A tyrosine on a helix of the target, the DNA-directed RNA polymerase subunit beta from Rothia, lay at the heart of this binding site, among a mixture of nonpolar, polar and charged side chains.

Target sequence: MSERERAETAQTQPEQQTQPEAQNQPEVGSQPGGLTPVERRILEVERRRFKHQGSKEKAIIAAGFTPIAYYQRLNVMLDDERVRAAAPQIIDVLRARRDTD

Starting design, a minibinder of 64 residues: MSKEEKFLKLVVKKIKKEGIKNLDEALEEVREDNKNDEIYEAFKLLMLKGKDKIIEEIEELLKQ

This is the structural model for those sequences.
């Protein structure tokens, strides 16, 4: 009886020892769109419309910021061409408001 | 008087009265003490221009 290739086939498909070449993971804190998680959270707040600024303040705090830290980061983001490339409409509107006295 | 100028004068008043050394604390306290849409909008507009500009304007007002 000569069926001895049965004992070998199971332990040689090594998808289980998975090669580490899949290291370009999108969740490793870098964003292929050029936005960090912090920047994305800020822009998500800016995309919303608020009837009252107190409601915006609550959204800012819920996103993990003090109001000062939020707007300091947003100010830096306004002059960052990487950020503008990822969200041009929002950045262009905010730049226009900044430049109006 | 613009809403930005009104906000800055409140900050200067708080700095003079309480001797606050930390600008961020003064800005936050004025915003917290005067929770209304005008103050929040003034704060936003000033912060969009940048903190260096805010410091410059506060220093000019403190010379008065």

All structures and effects described here came from computation, and none was measured in an experiment.

That tyrosine, Tyr71, was met by Phe43, Lys44 and Met47 of the binder's third helix. The binder's second helix ran past target Glu57, Pro67 and Ile68. Each round mutated the best design so far, called the reference, and was judged against it.

## Round 1: Position 27

Leu27→Ala, in the binder's second helix, had a strongly negative predicted effect. The leucine had only grazed target Ile68, yet the variant could not be placed reliably on the target. So slight a contact hardly explains the loss, and the leucine may also have supported the binder's own fold.

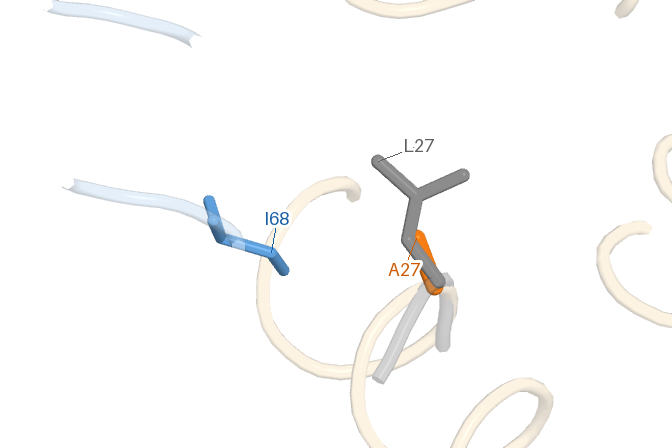
Leu27→Ala beside target Ile68, with the old side chain in gray, the new one in orange and target residues in blue. Dashes in these pictures mark polar contacts in a single prediction; some don't hold up in repeat predictions, and the text doesn't count them.

## Round 2: Position 44

For Lys44→Leu, in the third helix, the predicted effect was strongly negative. The lysine had rested against target Tyr71, and with leucine no dependable model of the complex emerged. Leucine can pack against an aromatic ring too, which suggests that this position needed a longer reach or a polar tip.

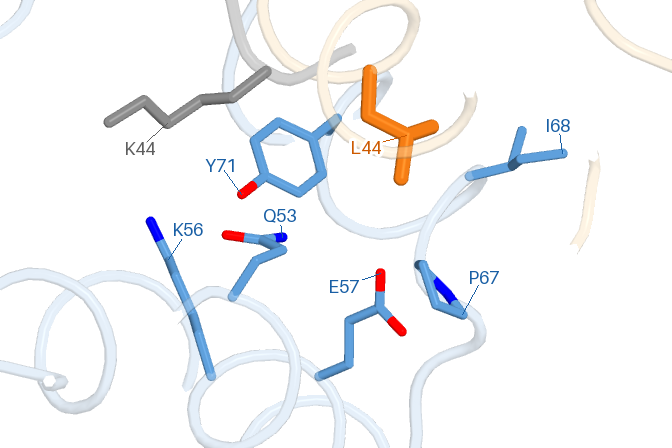
Lys44→Leu with nearby target residues, including Gln53, Lys56 and Tyr71.

## Round 3: Position 43

The predicted effect of Phe43→Leu was negative. From the third helix, the phenylalanine had covered a nonpolar patch formed by target Pro67, Ile68 and Tyr71. The variant's placement was uncertain, but a smaller, branched side chain would plausibly cover less of that surface.

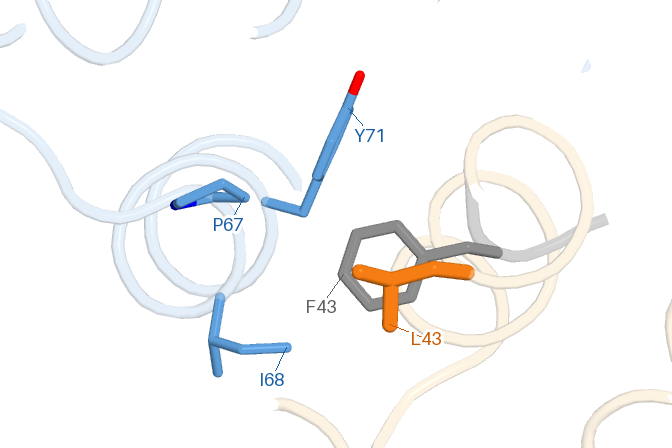
Phe43→Leu facing target Pro67, Ile68 and Tyr71.

## Round 4: Position 28

Glu28→Pro was predicted to have a large negative effect. The glutamate had scarcely reached target Ile68, and the variant found no convincing position on the target. Proline lacks the backbone hydrogen bond donor that a helix relies on, so distortion of the second helix was the likely cause.

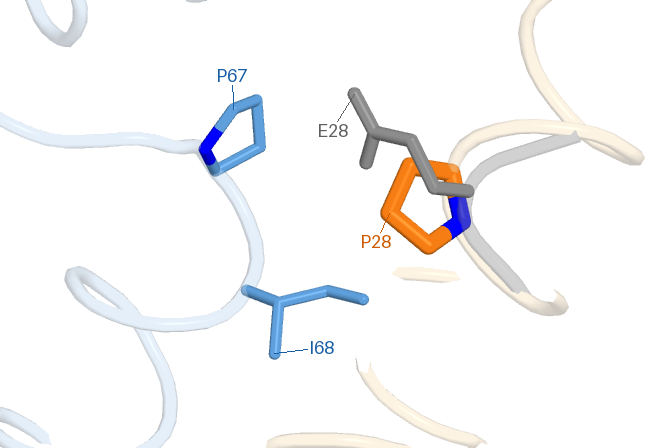
Glu28→Pro, laid onto the earlier design's pose, near target Pro67 and Ile68.

## Round 5: Position 43

With Phe43→Trp, the predicted effect was strongly negative. The packing against target Pro67, Ile68 and Tyr71 gave way to a poorly defined complex. Aromatic character alone was evidently insufficient, and the larger indole may not have fitted where the phenyl ring did.

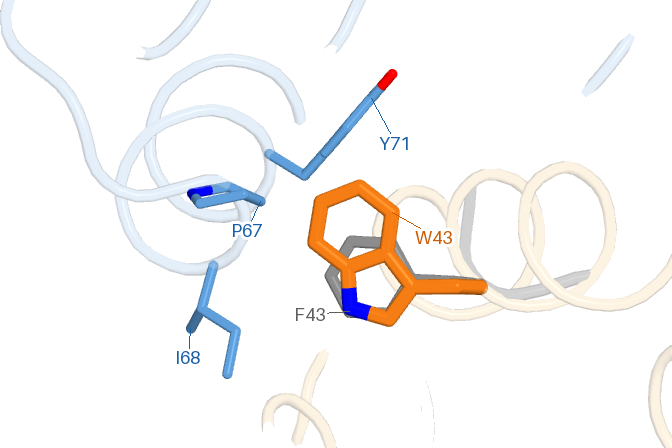
Phe43→Trp, superimposed on the earlier design's pose, with target Pro67, Ile68 and Tyr71.

## Round 6: Position 43

Phe43→Gln produced a strongly negative predicted effect. A polar amide replaced the ring that had lain on target Pro67, Ile68 and Tyr71, and no trustworthy arrangement resulted. Together with leucine and tryptophan, this suggested that the patch favored both the shape and the nonpolar face of phenylalanine.

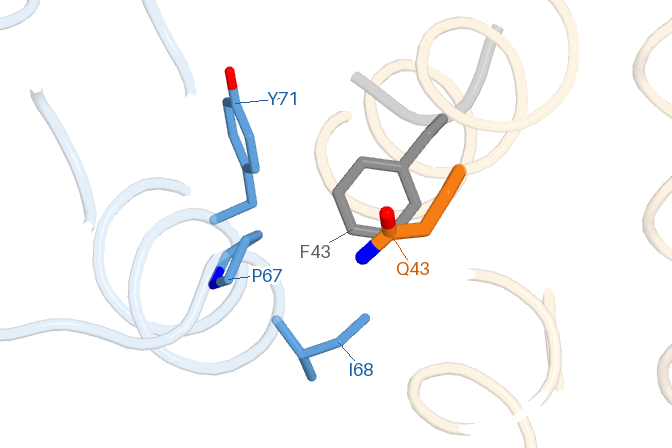
Phe43→Gln opposite target Pro67, Ile68 and Tyr71.

## Round 7: Position 48

Near the end of the third helix, Leu48→Trp had a large negative effect in the prediction. The leucine had nestled against target Leu74 while its backbone hydrogen-bonded to target Asn75. The variant's contacts were unresolved, but tryptophan's bulk may have held the helix too far away for either interaction.

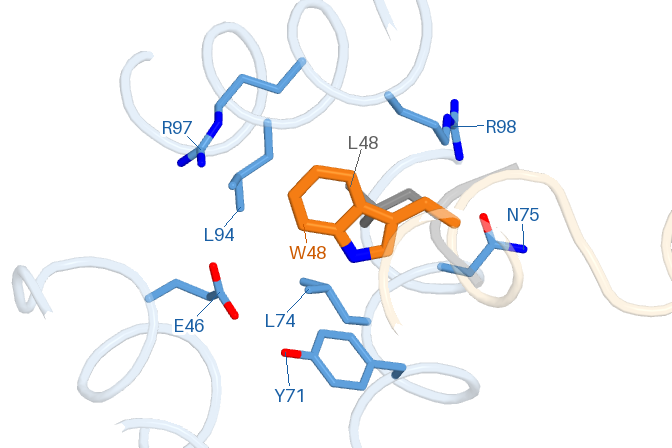
Leu48→Trp among target residues including Tyr71, Leu74, Asn75 and Arg98.

## Round 8: Position 40

The computed effect of Tyr40→Ile was negative. This third-helix tyrosine had lain over target Gln53 and Gly54 and hydrogen-bonded to target Glu57, whereas the variant had no clear binding mode. Isoleucine cannot make that bond, and its branch next to the backbone is less suited to a helix, so either could have contributed.

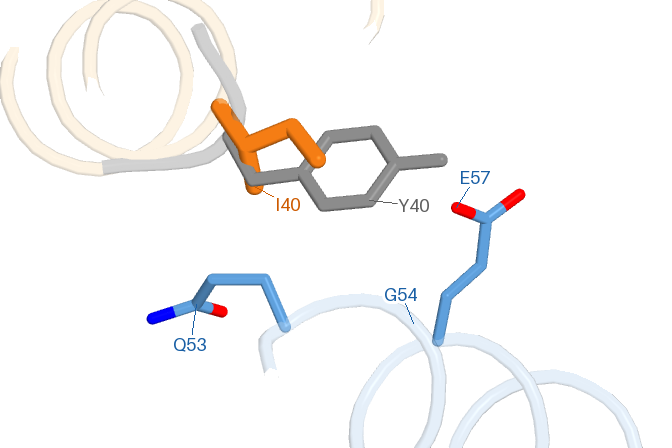
Tyr40→Ile beside target Gln53, Gly54 and Glu57.

## Round 9: Position 51

Lys51→Asn, in the fourth helix, gave a negative predicted effect. The lysine had leaned on target Gln72, which the shorter asparagine perhaps could not reach, although the modelled complex was too uncertain to tell. The starting design remained the reference.

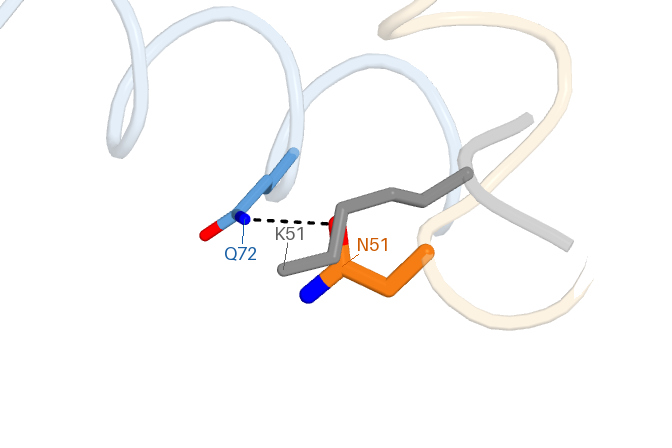
Lys51→Asn near target Gln72.

## Round 10: Position 4

For Glu4→Ser, in the first helix, the predicted effect was positive. The glutamate had made no lasting contact with the target, whereas serine hydrogen-bonded to target Asp101, with both side-chain and backbone bonding involved. Binder Ser2, Lys3 and Leu45 also gained contacts with Asp101, while binder Lys49 lost its salt bridge to it.

Removing a negative charge probably let the binder's amino end approach this acidic residue, with the small hydroxyl offering it a partner. The mutation was carried forward.

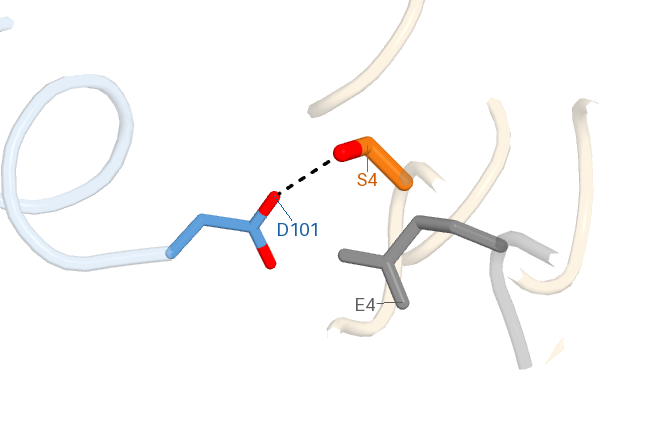
Glu4→Ser next to target Asp101.

## Round 11: Position 48

Leu48→Val had a strongly negative predicted effect. In the new reference, the leucine touched target Leu74, Leu78 and Arg98 and kept its backbone hydrogen bond to Asn75. The variant could not be positioned with confidence, and valine was probably too short to fill this pocket.

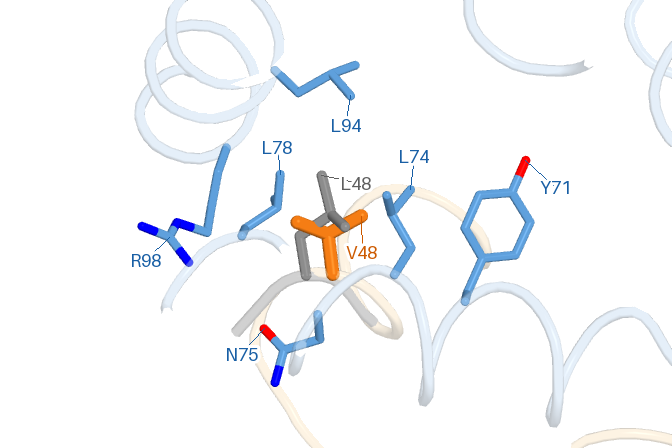
Leu48→Val with surrounding target residues, including Leu74, Asn75, Leu78 and Arg98.

## Round 12: Position 48

A large negative effect was predicted for Leu48→Glu. It put a carboxylate where leucine had met target Leu74, Leu78 and Arg98, and left the complex ill defined. The cost of burying a charge beside leucines presumably outweighed any attraction to the arginine. Larger, smaller and charged replacements had now all fared badly here.

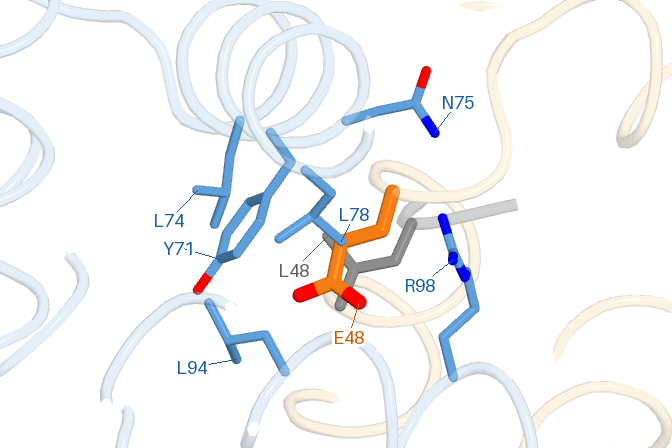
Leu48→Glu, laid onto the earlier design's pose, with target residues including Leu74, Leu78 and Arg98.

## Round 13: Positions 40, 43 and 51

Taken together, Tyr40→Lys/Phe43→Leu/Lys51→His had a negative predicted effect. Binder Lys40 stayed against target Gln53, lost Gly54 and formed a salt bridge to Glu57 in place of the hydrogen bond. Binder Leu43 merely brushed target Ile68, where phenylalanine had covered Pro67, Ile68 and Tyr71. His51, like the lysine in the reference, hardly met target Gln72.

Elsewhere, binder Glu41 and Lys49 gained contacts, while Lys3, Leu27 and Arg31 lost some. The thinner packing at position 43 agreed with round 3, but each mutation's share could not be separated.

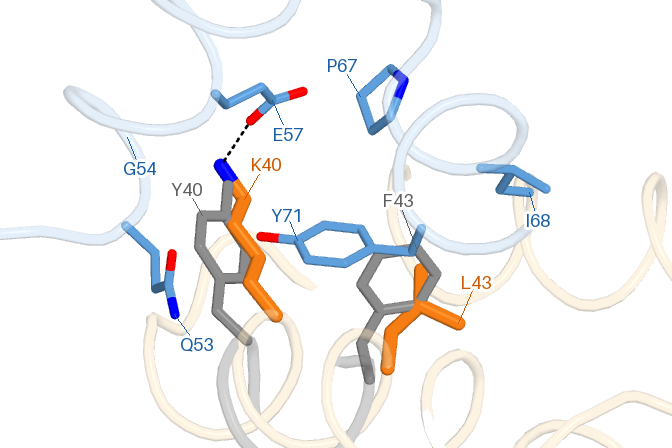
Tyr40→Lys/Phe43→Leu with target Gln53, Gly54, Glu57, Pro67, Ile68 and Tyr71.

## Round 14: Position 45

The prediction for Leu45→Tyr was strongly negative. This third-helix leucine had sat against target Arg97 and Asp101, and with tyrosine the binder took up no reliable position. The larger ring may have crowded the region where Asp101 met the binder's amino end.

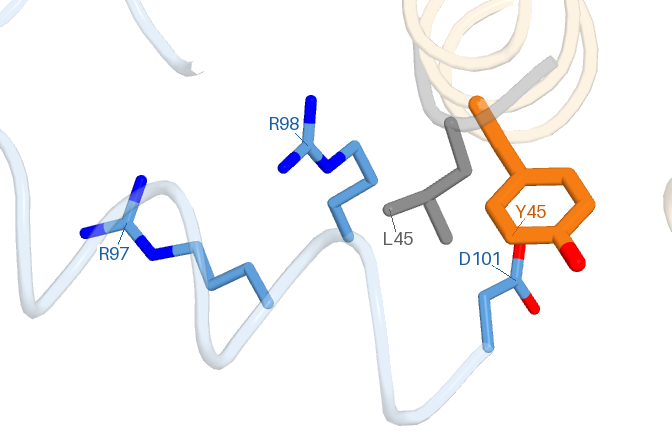
Leu45→Tyr near target Arg97, Arg98 and Asp101.

## Round 15: Position 44

Reversing a charge with Lys44→Glu gave a positive predicted effect. The lysine had packed against target Tyr71 but lay close to the like charges of target Lys56 and Arg97. Glutamate formed salt bridges with both, kept the packing and added a hydrogen bond to Tyr71.

These gains apparently outweighed a new repulsion from target Glu46. Leucine in round 2 had also removed the positive charge but could offer none of these polar interactions, which may explain the contrast. Glu44 joined Ser4 in the reference.

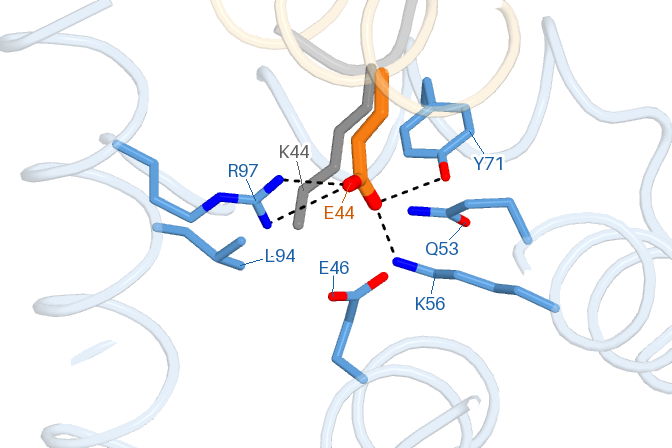
Lys44→Glu among target residues including Glu46, Lys56, Tyr71 and Arg97.

## Round 16: Position 46

Leu46→Ile, in the third helix, was strongly negative in its predicted effect. Neither side chain made steady contact with the target, so the interface offered no explanation. The altered branching may have disturbed packing within the binder.

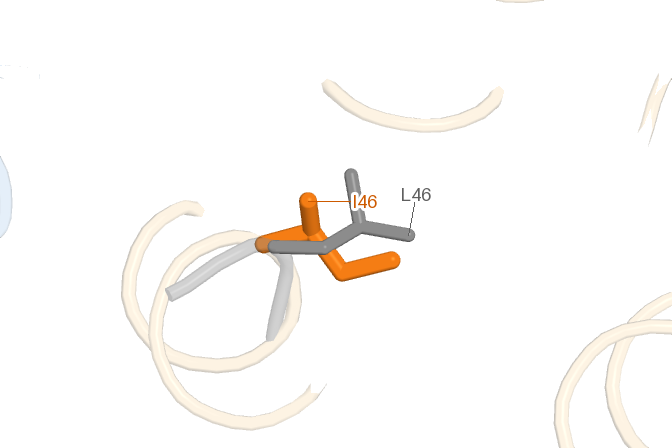
Leu46→Ile, with no target residue close enough to be drawn.

## Round 17: Positions 24, 29 and 36

The combination Asp24→Glu/Glu29→Lys/Asn36→Ser had a positive predicted effect. In the second helix, Glu24 rested on target Ile68 as the aspartate had, and binder Glu28 gained contact with the same residue. Position 29 in that helix and position 36 in a loop had no persistent target contact before or after. These modest changes did not clearly explain the gain, and no single mutation could be credited. All three were kept.

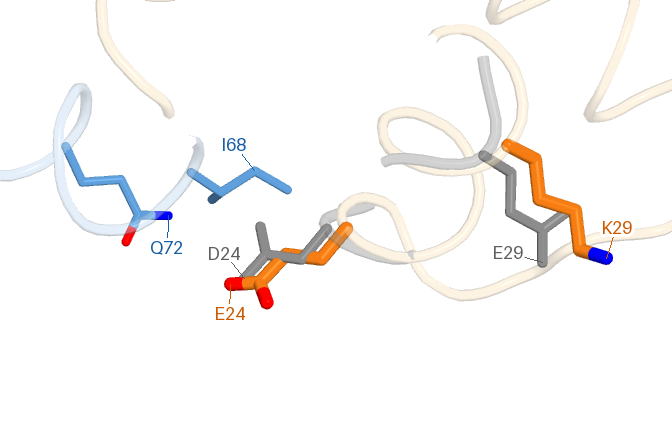
Asp24→Glu/Glu29→Lys with target Ile68 and Gln72.

## Round 18: Position 40

For Tyr40→Leu, the computed effect was positive. In this reference the tyrosine lay on target Gln53 and Gly54 but no longer hydrogen-bonded to Glu57. Leucine kept the Gln53 contact, and binder Lys35 gained a salt bridge to target Glu57, while binder Leu27 and Glu28 lost their packing against target Ile68.

The smaller side chain may have made room for Lys35. Size alone would not explain why isoleucine had fared worse in round 8, but leucine suits a helix better, and isoleucine had replaced a tyrosine that still made its hydrogen bond. Leu40 was carried forward.

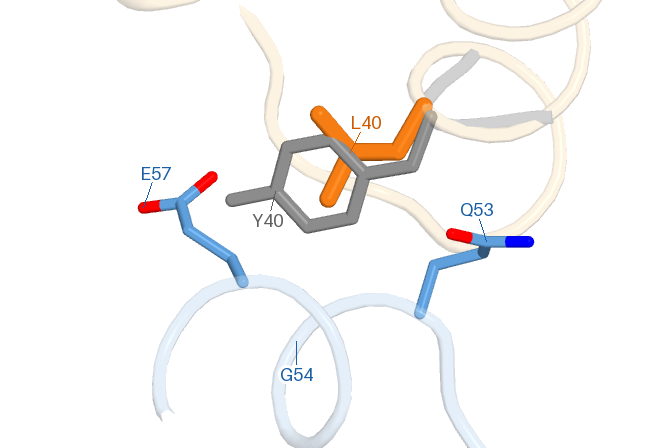
Tyr40→Leu beside target Gln53, Gly54 and Glu57.

## Round 19: Position 27

The predicted effect of Leu27→Ile was about neutral. Isoleucine packed against target Ile68, which leucine had only skimmed, and binder Phe43 gained contact with target Pro67. The added contacts brought no clear benefit, so Leu27 stayed. Compared with alanine in round 1, the result suggested that nonpolar bulk mattered here more than exact shape.

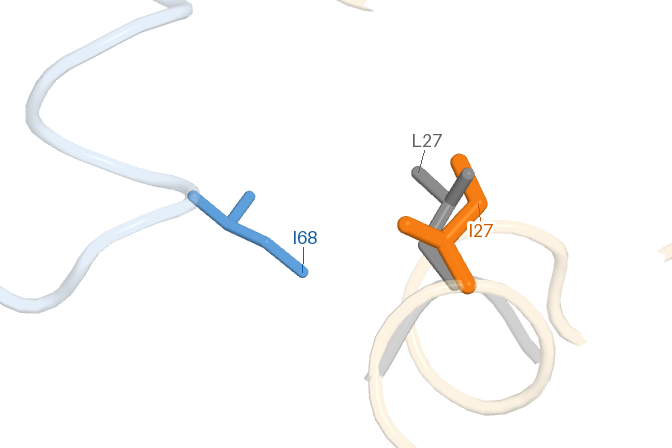
Leu27→Ile next to target Ile68.

## The final design

The best design was the one from round 18, carrying Glu4→Ser/Asp24→Glu/Glu29→Lys/Asn36→Ser/Tyr40→Leu/Lys44→Glu. Relative to the start, the combined predicted effect was strongly positive, and the interface was modelled with confidence.

Final sequence: MSKSEKFLKLVVKKIKKEGIKNLEEALEKVREDNKSDEILEAFELLMLKGKDKIIEEIEELLKQ

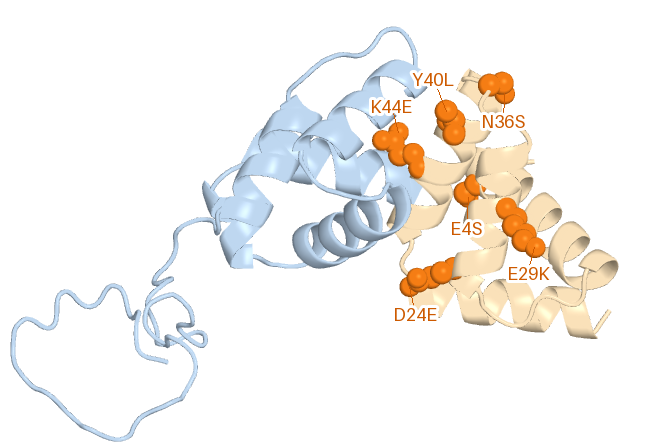
The whole final complex, with the target in pale blue, the binder in pale orange and the side chains that differ from the start as orange spheres.

## What this target wanted from a binder

The predictions favored a closely fitted nonpolar core on the binder's third helix. Phe43 lay on target Ile68 and Tyr71, Met47 on Tyr71, and Leu48 against Leu74, Leu78 and Arg98, with a backbone hydrogen bond to Asn75. Leucine also suited position 45, against target Arg97 and Asp101, and position 40, against Gln53.

Around that core, they favored polar groups matched to the target's charges: glutamate at binder position 44 for target Lys56 and Arg97, and a small, neutral hydrogen bond donor at position 4 for target Asp101. In the final model, binder Arg31 and Lys35 also paired with target Glu57, binder Asp37 with target His52 and Gln53, and binder Glu24 with target Ile68 and Gln72, though none of these was tested alone.

The predictions argued against changing the size or polarity of Phe43 or Leu48, and against leucine at 44, tyrosine at 45, isoleucine at 40 or asparagine at 51. They also favored preserving residues that probably supported the binder's fold, which meant a bulky nonpolar side chain at 27, leucine at 46 and no proline at 28.